# Minibinder Mutations at an Interface with NikM

The target was the transmembrane NikM subunit of a nickel transport complex from Sphingobacterium.

Target sequence: MKKTPLFVLFIALLCNSLSQTAYAHALWIEASQVGKKNGTQTVKVFYGEYEHGTRDLVKDWYADVKELELWVQHPSGQSTKLETSVAADHLSASFTPEQEGLYLFHTTHAASELGGQTKYVFSASLPIVVGKSDRMTANPKEINLLAFVAPSENRVKQTVDIVVMDEGNALADAAVTVISAEGWAKTFKTDASGKVSFQPLWEGMYVVETSKYSPEEGIWNDKPHTHVWHGATTVFTVN

Starting binder sequence: MSKRPEIYLYLEPQLPSGIPVGRGIIYPKGDLDRQLKLLRLVLEDVGFTEEEIDEIVEKVREIVENAPPSEALLIFIYR

The two are predicted to dock like this:
């Protein structure tokens, strides 16, 4: 006999626009995930709350997050730094791949300020493919906390596999939030292989968020902290 | 239908403890028909019956149609 799931639906009414806090903000990277050998493309880094449709003006980004360094890991596994320029609500870079294979745009930035007793580390990554398609970035251990979705033609109701890794090792029991452009989010836990399987219900861009919140005492920019929060994102599109 | 969903009106920030399996936002200024279509897809996915979904969607429509344009409706789904 199957047990019927118990659903509890809460409906809450907010009288004003939604407020965002630094704890709810994330970085994410947007670029065409199908590149052309020797074809220049634009890469953009945003900061905001994708669930709420917000993209903060760069002048308003938390602490020194706007000083992040954007890198690209090549199919060889080596990363090179990209020069960024400031637009109103994103950082922008140009990239021209010279080889076929999978490239990973990535950034990891420890914000200069603490929130209370917490140090905040913001990460984002985005894989692209040029020509042939690999299933994983060549050197995932370079990325401290990585959420990864292999580039593919994703369709509505086709399963999208999400992998979470901690320094190249599968991260089990990790929280993963998948956020649609239309204001909906679902939360999952990774399995023993560090995997979540997600079926998109409609087309559009999806942001995947994962995070760790760990006890870690230390001094950061001359101030003590007792915890570190590390958030990491990636992106996939459903057509 | 063996059970009906319990419907709670919840003013921010008085959410129940625990982690919702899904959450969403409906904007009175947005395309209501589109937003309700997406709500229906989410409710189907989490396993509500058609009768439960029809009832929930009708209630949400009534709330949003009577809400000020500057507001947003937050929806939380627990399993």
């Amino acid at each position: 006999m199957k047990k019927t799931p118990l659903f509890v639906l809460f409906i809450a009414l907010l009288c004003n626009s939604l407020s965002q806090t630094a704890y709810a903000h994330a970085l994410w990277i947007e670029a065409s995930q199908v590149g052309k050998k020797n074809g220049t493309q634009t890469v953009k880094v945003f900061y905001g709350e994708y669930e709420h449709g917000t993209r903060d003006l760069v002048k308003d980004w938390y602490a020194d997050v706007k000083e992040l360094e954007l890198w690209v890991q090549h199919p060889s596994g080596q990363s090179t730094k990209l020069e960024t320029s400031v637009a109103a609500d994103h950082l922008s870079a140009s990239f021209t791949p010279e080889q076929e294979g999978l490239y990973l745009f990535h950034t990891t930035h420890a914000a200069s300020e603490l929130g209370g007793q917490t140090k905040y580390v913001f990460s984002a990554s985005l894989p692209i493919v040029v020509g042939k398609s690999d299933r994983m970035t060549a050197n995932p251990k370079e990325i401290n906390l990585l959420a990864f979705v292999a580039p593919s033609e994703n369709r509505v109701k086709q399963t999208v596999d999400i992998v979470v890794m901690d320094e190249g090792n599968a991260l089990a029991d990790a929280a993963v939030t998948v956020i649609s452009a239309e204001g909906w989010a679902k939360t999952f836990k990774t399995d023993a292989s560090g995997k979540v399987s997600f079926q998109p219900l409609w087309e559009g861009m999806y942001v995947v968020e994962t995070s760790k919140y760990s006890p870690e005492e230390g001094i950061w920019n001359d101030k003590p902290h007792t915890h570190v929060w590390h958030g990491a994102t990636t992106v996939f599109t459903v057509n | 239908m063996s059970k009906r969903p319990e419907i709670y009106l919840y003013l921010e920030p008085q959410l129940p403890s625990g982690i919702p399996v899904g959450r969403g936002i409906i904007y009175p200024k947005g395309d209501l028909d589109r937003q309700l279509k997406l709500l229906r897809l989410v409710l189907e996915d989490v396993g509500f019956t058609e009768e439960e979904i029809d009832e929930i969607v009708e209630k949400v429509r009534e709330i949003v149609e009577n809400a000020p344009p500057s507001e947003a409706l937050l929806i939380f789904i627990y399993r």

All structures and binding outcomes described here were computed rather than measured.

## Strand 3 and the loop after strand 1

The first mutant, L74Y, was predicted to bind the target better than the starting design. On binder strand 3, L74 had rested against target L14 and L18, in a hydrophobic stretch near the target's N-terminus. With tyrosine there, the binder shifted and the side chain only grazed target H52. A larger, more polar residue may have favored the new placement, but so faint a contact did not explain the gain. L74Y was carried forward, and this mutant became the reference, the best design so far.

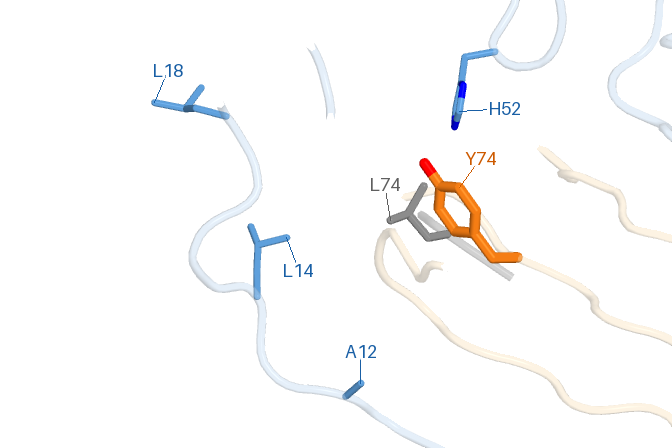
Close-up of L74Y, with the old side chain in gray, the new one in orange, and target A12, L14, L18 and H52 in blue. Only one of the repeated predictions is pictured each time, with dashes for its possible hydrogen bonds; the text follows the consensus of the predictions, so the two can differ.

Predicted binding by the P13V mutant fell far short of that of the reference. Binder P13, in a loop, had leaned on target L14, whereas valine found no lasting partner. In the altered pose, binder Y10 hydrogen-bonded to target H52, and binder L11 and L38 met target W184, but binder I75 and I77 lost their hold on that tryptophan. Proline restricts the backbone, so its removal may have loosened a loop that helped position the binder. P13 was retained.

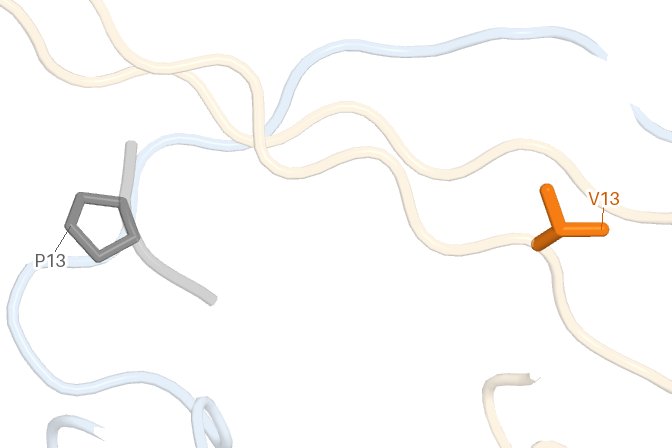
Close-up of P13V, with the old binder superimposed on the new pose and no target residue near enough to draw.

The model indicated that I63L left the strength of the interface about the same. Although the pose moved, neither isoleucine nor leucine at this position on binder helix 2 made a persistent contact with the target. The two side chains are alike in size and hydrophobicity, which probably made the exchange easy to accommodate. The reference was unchanged.

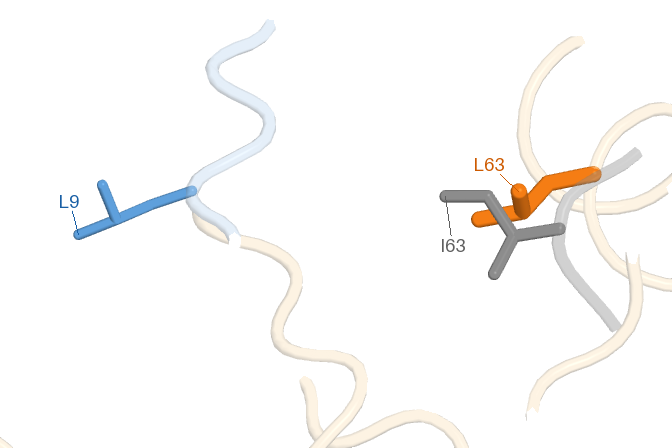
Close-up of I63L with target L9.

## Helix 1 and the N-terminal loops

With D45W, binding was expected to be far poorer than that of the reference. On binder helix 1, D45 had formed a salt bridge with target K186 and lain against target L201. Tryptophan contacted target K186, F198, L201, W202 and Y206, and hydrogen-bonded to the backbone of target Q199, while its own backbone bonded to K186. The displaced binder also engaged the target's N-terminal stretch through its own P5, E6 and Y8. These additions apparently could not repay the loss of the charge pair, and the mutation was discarded.

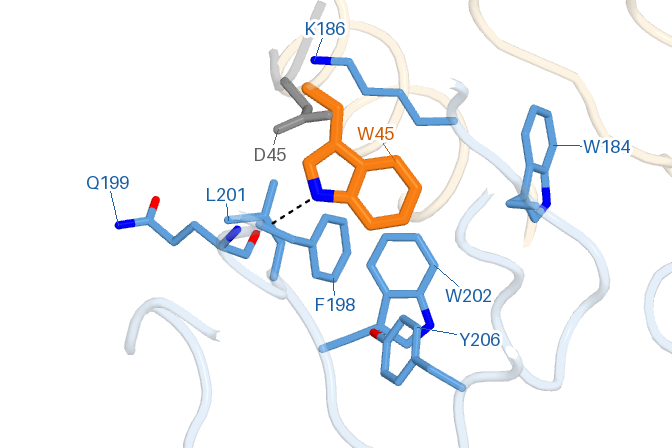
Close-up of D45W, with the old binder superimposed on the new pose, showing target W184, K186, F198, Q199, L201, W202 and Y206.

The Q14P mutant was predicted to bind about as well as the reference. The binder settled differently, but this loop position had no stable target contact as either glutamine or proline. The loop seemed to tolerate a second proline beside binder P13 without profiting from it, and the mutation was not kept.

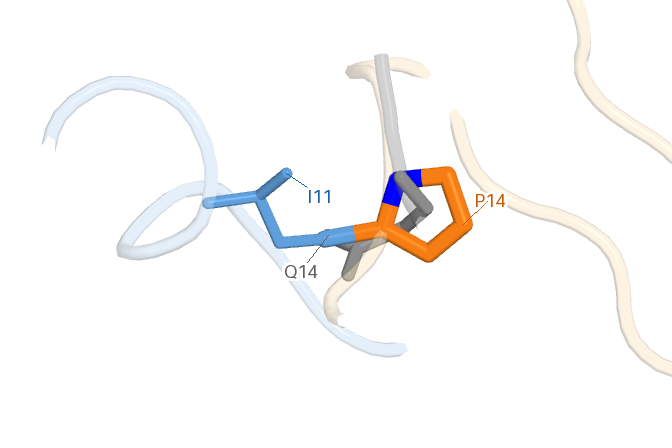
Close-up of Q14P with target I11, the old binder overlaid on the new pose.

Computed binding by the V42R mutant trailed that of the reference by a wide margin. On binder helix 1, V42 had nestled against target W184 and W202. In the shifted complex, arginine still touched W184 but gave up W202 and lay against target K186, bringing two positive charges together. Repulsion and the loss of a compact hydrophobic fit probably both contributed. Valine stayed.

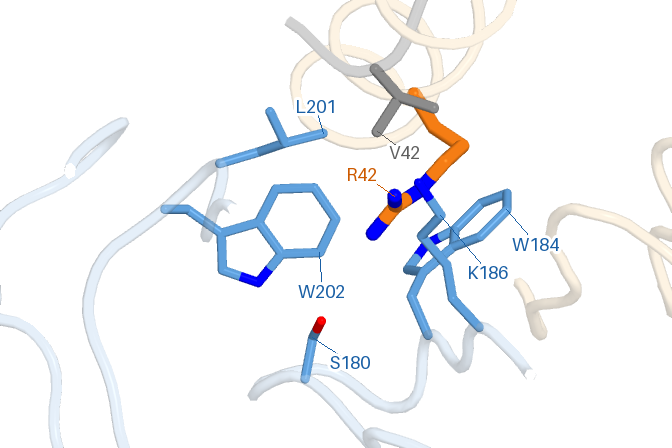
Close-up of V42R with target S180, W184, K186, L201 and W202.

According to the model, L15Y neither strengthened nor weakened the interface appreciably. Binder L15, in a loop, had no regular partner on the target, and after the pose adjusted, tyrosine merely brushed target S19, Q20 and T21. Such glancing contact with polar residues presumably buried too little of the ring to matter. The reference stood.

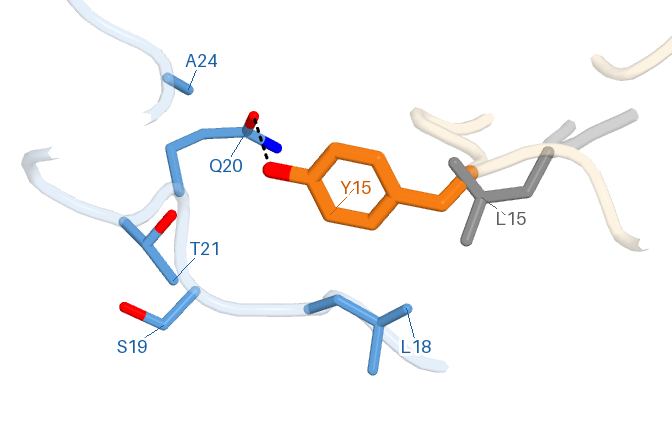
Close-up of L15Y with target L18, S19, Q20, T21 and A24.

When R4K was made, predicted binding was comparable to that of the reference. The pose changed, but neither side chain in this loop near the binder's N-terminus engaged the target consistently. Lysine preserved the positive charge, and the guanidinium group of arginine appeared dispensable here. The mutation was not carried forward.

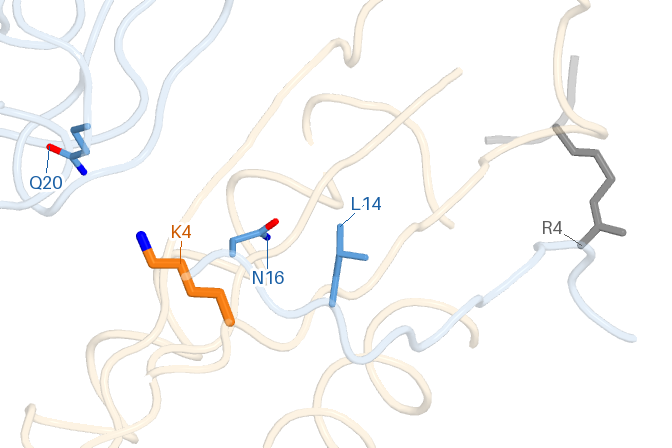
Close-up of R4K with target L14, N16 and Q20, the old binder overlaid on the new pose.

## The faces of the two helices

The I56Y mutant bound about as well as the reference in the model. On binder helix 2, I56 had made no sustained target contact, and tyrosine only skimmed target T4, P5 and L6. An accompanying shift brought binder L11 against target L9 and binder L15 against target A22. These contacts near the target's N-terminus seemed to offer little net benefit, and the mutation was set aside.

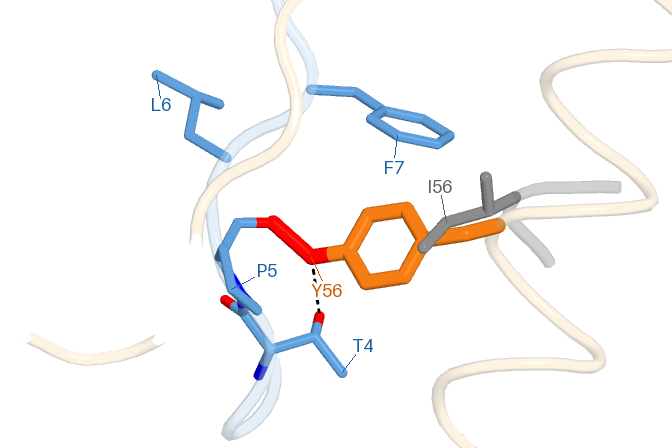
Close-up of I56Y with target T4, P5, L6 and F7.

Predicted binding by the L39W mutant was weaker than that of the reference. On binder helix 1, both leucine and tryptophan lay against target W184, and the repositioned binder added a contact between its I7 and target L9. The contacts alone did not account for the decline. One possibility was that the bulky indole fitted less comfortably beside W184 than leucine did. L39 was retained.

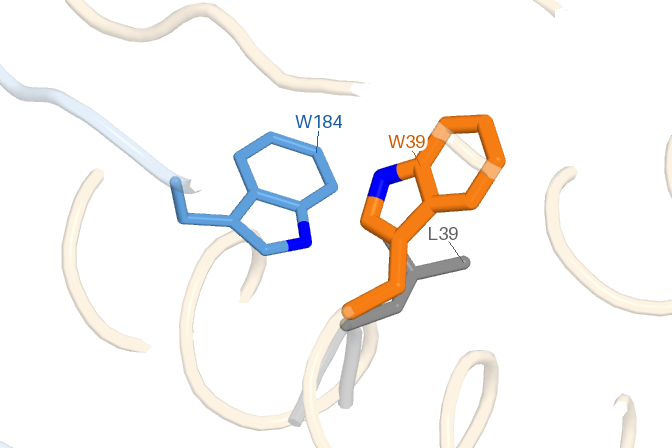
Close-up of L39W with target W184.

The model indicated that D45F greatly weakened the interface. Phenylalanine on binder helix 1 kept the contact with target L201 and added target Q199, but the salt bridge to target K186 was gone. As the pose moved, binder F48 and E52 met target F7, and binder I63 met target I11. Two different aromatic residues had now fared badly here, suggesting that the negative charge mattered more than added nonpolar surface, although bulk could also have contributed. Aspartate stayed.

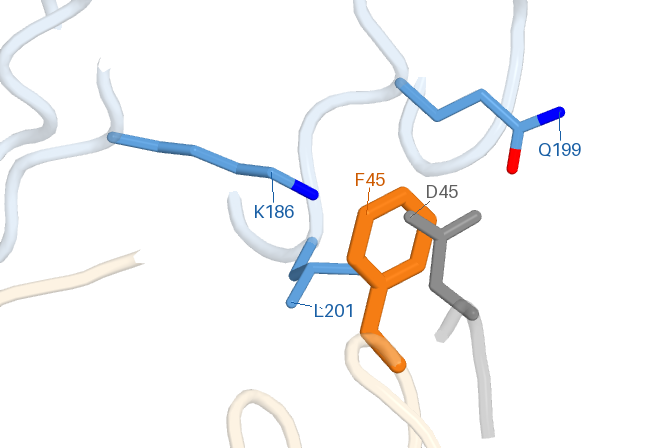
Close-up of D45F with target K186, Q199 and L201.

With I56M, binding was expected to remain comparable. Unlike the isoleucine on binder helix 2, the flexible methionine reached target F7. In the adjusted pose, binder M1 also touched target C15, and binder Y74 hydrogen-bonded to target H52. As with tyrosine at position 56, reaching the target's N-terminal stretch brought no evident advantage, and the reference was unchanged.

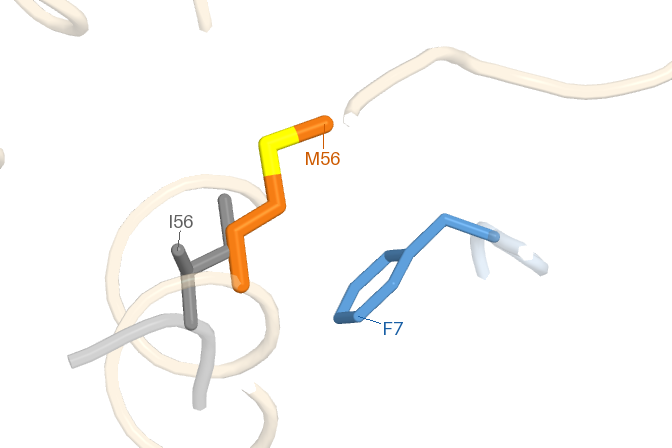
Close-up of I56M with target F7.

## Strand 2, its flanking loops and helix 2

The I19T mutant was predicted to bind much as the reference did. Binder I19, in the loop leading into strand 2, had only grazed target T187, and the smaller, polar threonine held no contact once the binder shifted. The original touch had probably contributed little. The mutation was not adopted.

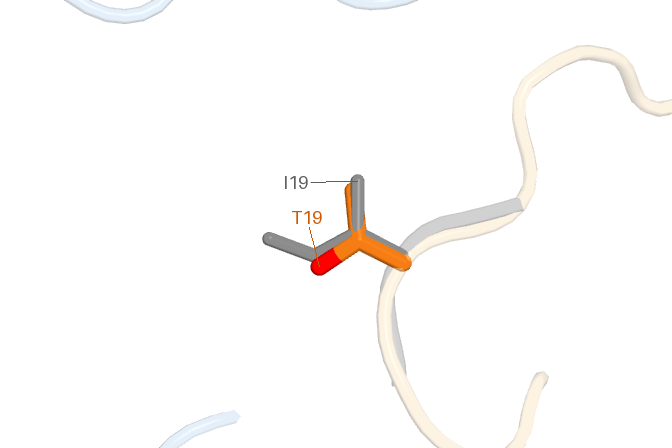
Close-up of I19T, with the old binder superimposed on the new pose and no target residue near enough to draw.

Computed binding by the G22Y mutant surpassed that of the reference. Lacking a side chain, G22 on binder strand 2 had made only marginal contact with target W184 and A185. Tyrosine lay against target W184 and K186, whose indole ring and long aliphatic stem, respectively, are good partners for an aromatic ring. The pose shifted as well: the backbone of binder P20 hydrogen-bonded to target T187, binder V21 paired backbone to backbone with the same residue, and binder L41 reached target L201. The gain plausibly came from both the added packing and the longer strand pairing. G22Y was carried forward, making G22Y/L74Y the reference.

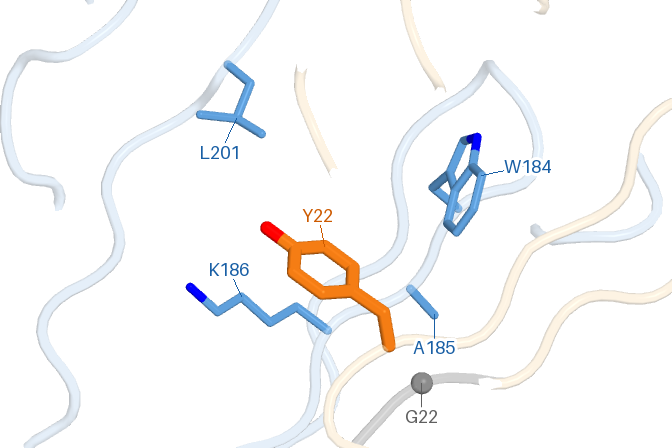
Close-up of G22Y with target W184, A185, K186 and L201.

In the model, K59E left the interface about as strong as that of the new reference. On binder helix 2, K59 had no stable target partner, and in the altered pose glutamate just reached target K3. The charges were complementary, but no salt bridge was seen, which may explain why the reversal made little difference. It was not kept.

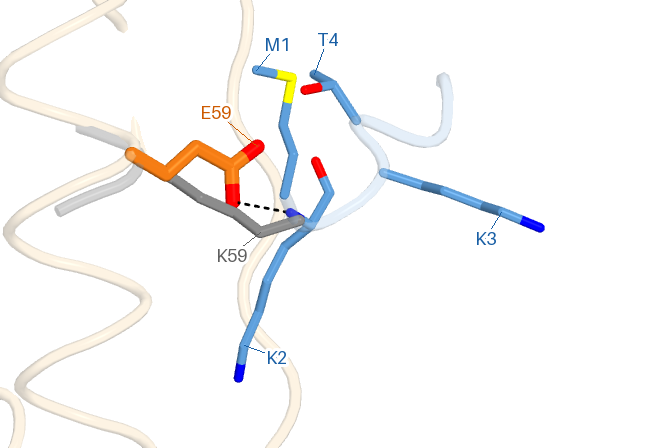
Close-up of K59E with target M1, K2, K3 and T4.

When Y27N was made, expected binding was again comparable. Binder Y27, in the loop after strand 2, had hydrogen-bonded to the backbone of target H52. The pose moved, and the shorter asparagine made no lasting contact. The lost bond appeared to be worth little, perhaps because water could satisfy the same backbone group. The reference kept Y27.

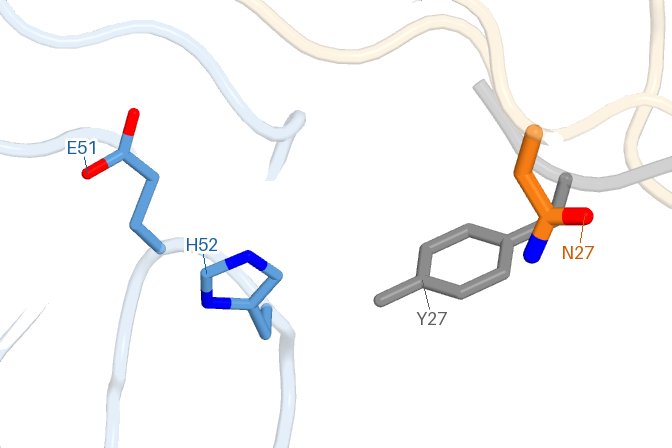
Close-up of Y27N with target E51 and H52.

## The assembled interface

The best design overall was G22Y/L74Y. It was predicted to bind far better than the starting design, and its interface was modelled with confidence.

Final binder sequence: MSKRPEIYLYLEPQLPSGIPVYRGIIYPKGDLDRQLKLLRLVLEDVGFTEEEIDEIVEKVREIVENAPPSEALYIFIYR

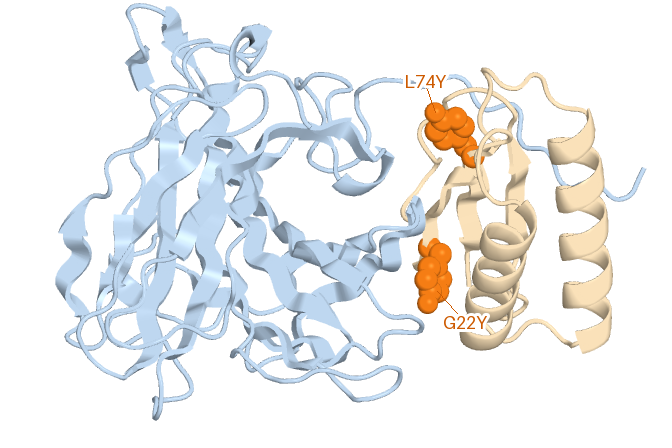
The whole final complex, with the target in pale blue, the binder in pale orange, and the side chains changed by G22Y/L74Y as orange spheres.

The predictions favored a binder that paired a strand with target G183 to T187. Binder V21, R23 and I25 supplied backbone hydrogen bonds to target T187, A185 and G183, while tyrosine at binder position 22 covered target W184 and K186. Alongside lay a hydrophobic cluster: binder L39, V42, I75 and I77 met target W184, and binder L38, L41 and V42 met target W202. Modest aliphatic side chains were preferred over the replacements tested at positions 39 and 42.

Complementary charges bordered this cluster, pairing binder D45 with target K186, binder R23 with target E51, and binder R34 with target E182. Only the first pair was probed, and there the small acidic residue was strongly favored. The predictions also preferred proline to valine at binder position 13, and tyrosine to leucine at position 74, although Y74 had no persistent target contact in the final complex.

The changes to avoid, by these predictions, were an aromatic residue in place of binder D45, a long positive side chain at position 42, extra bulk at position 39, and loss of P13. Added contacts with the target's N-terminal stretch brought no evident reward. The favored design instead combined extended strand pairing, close packing around the two target tryptophans, and an acidic partner for target K186.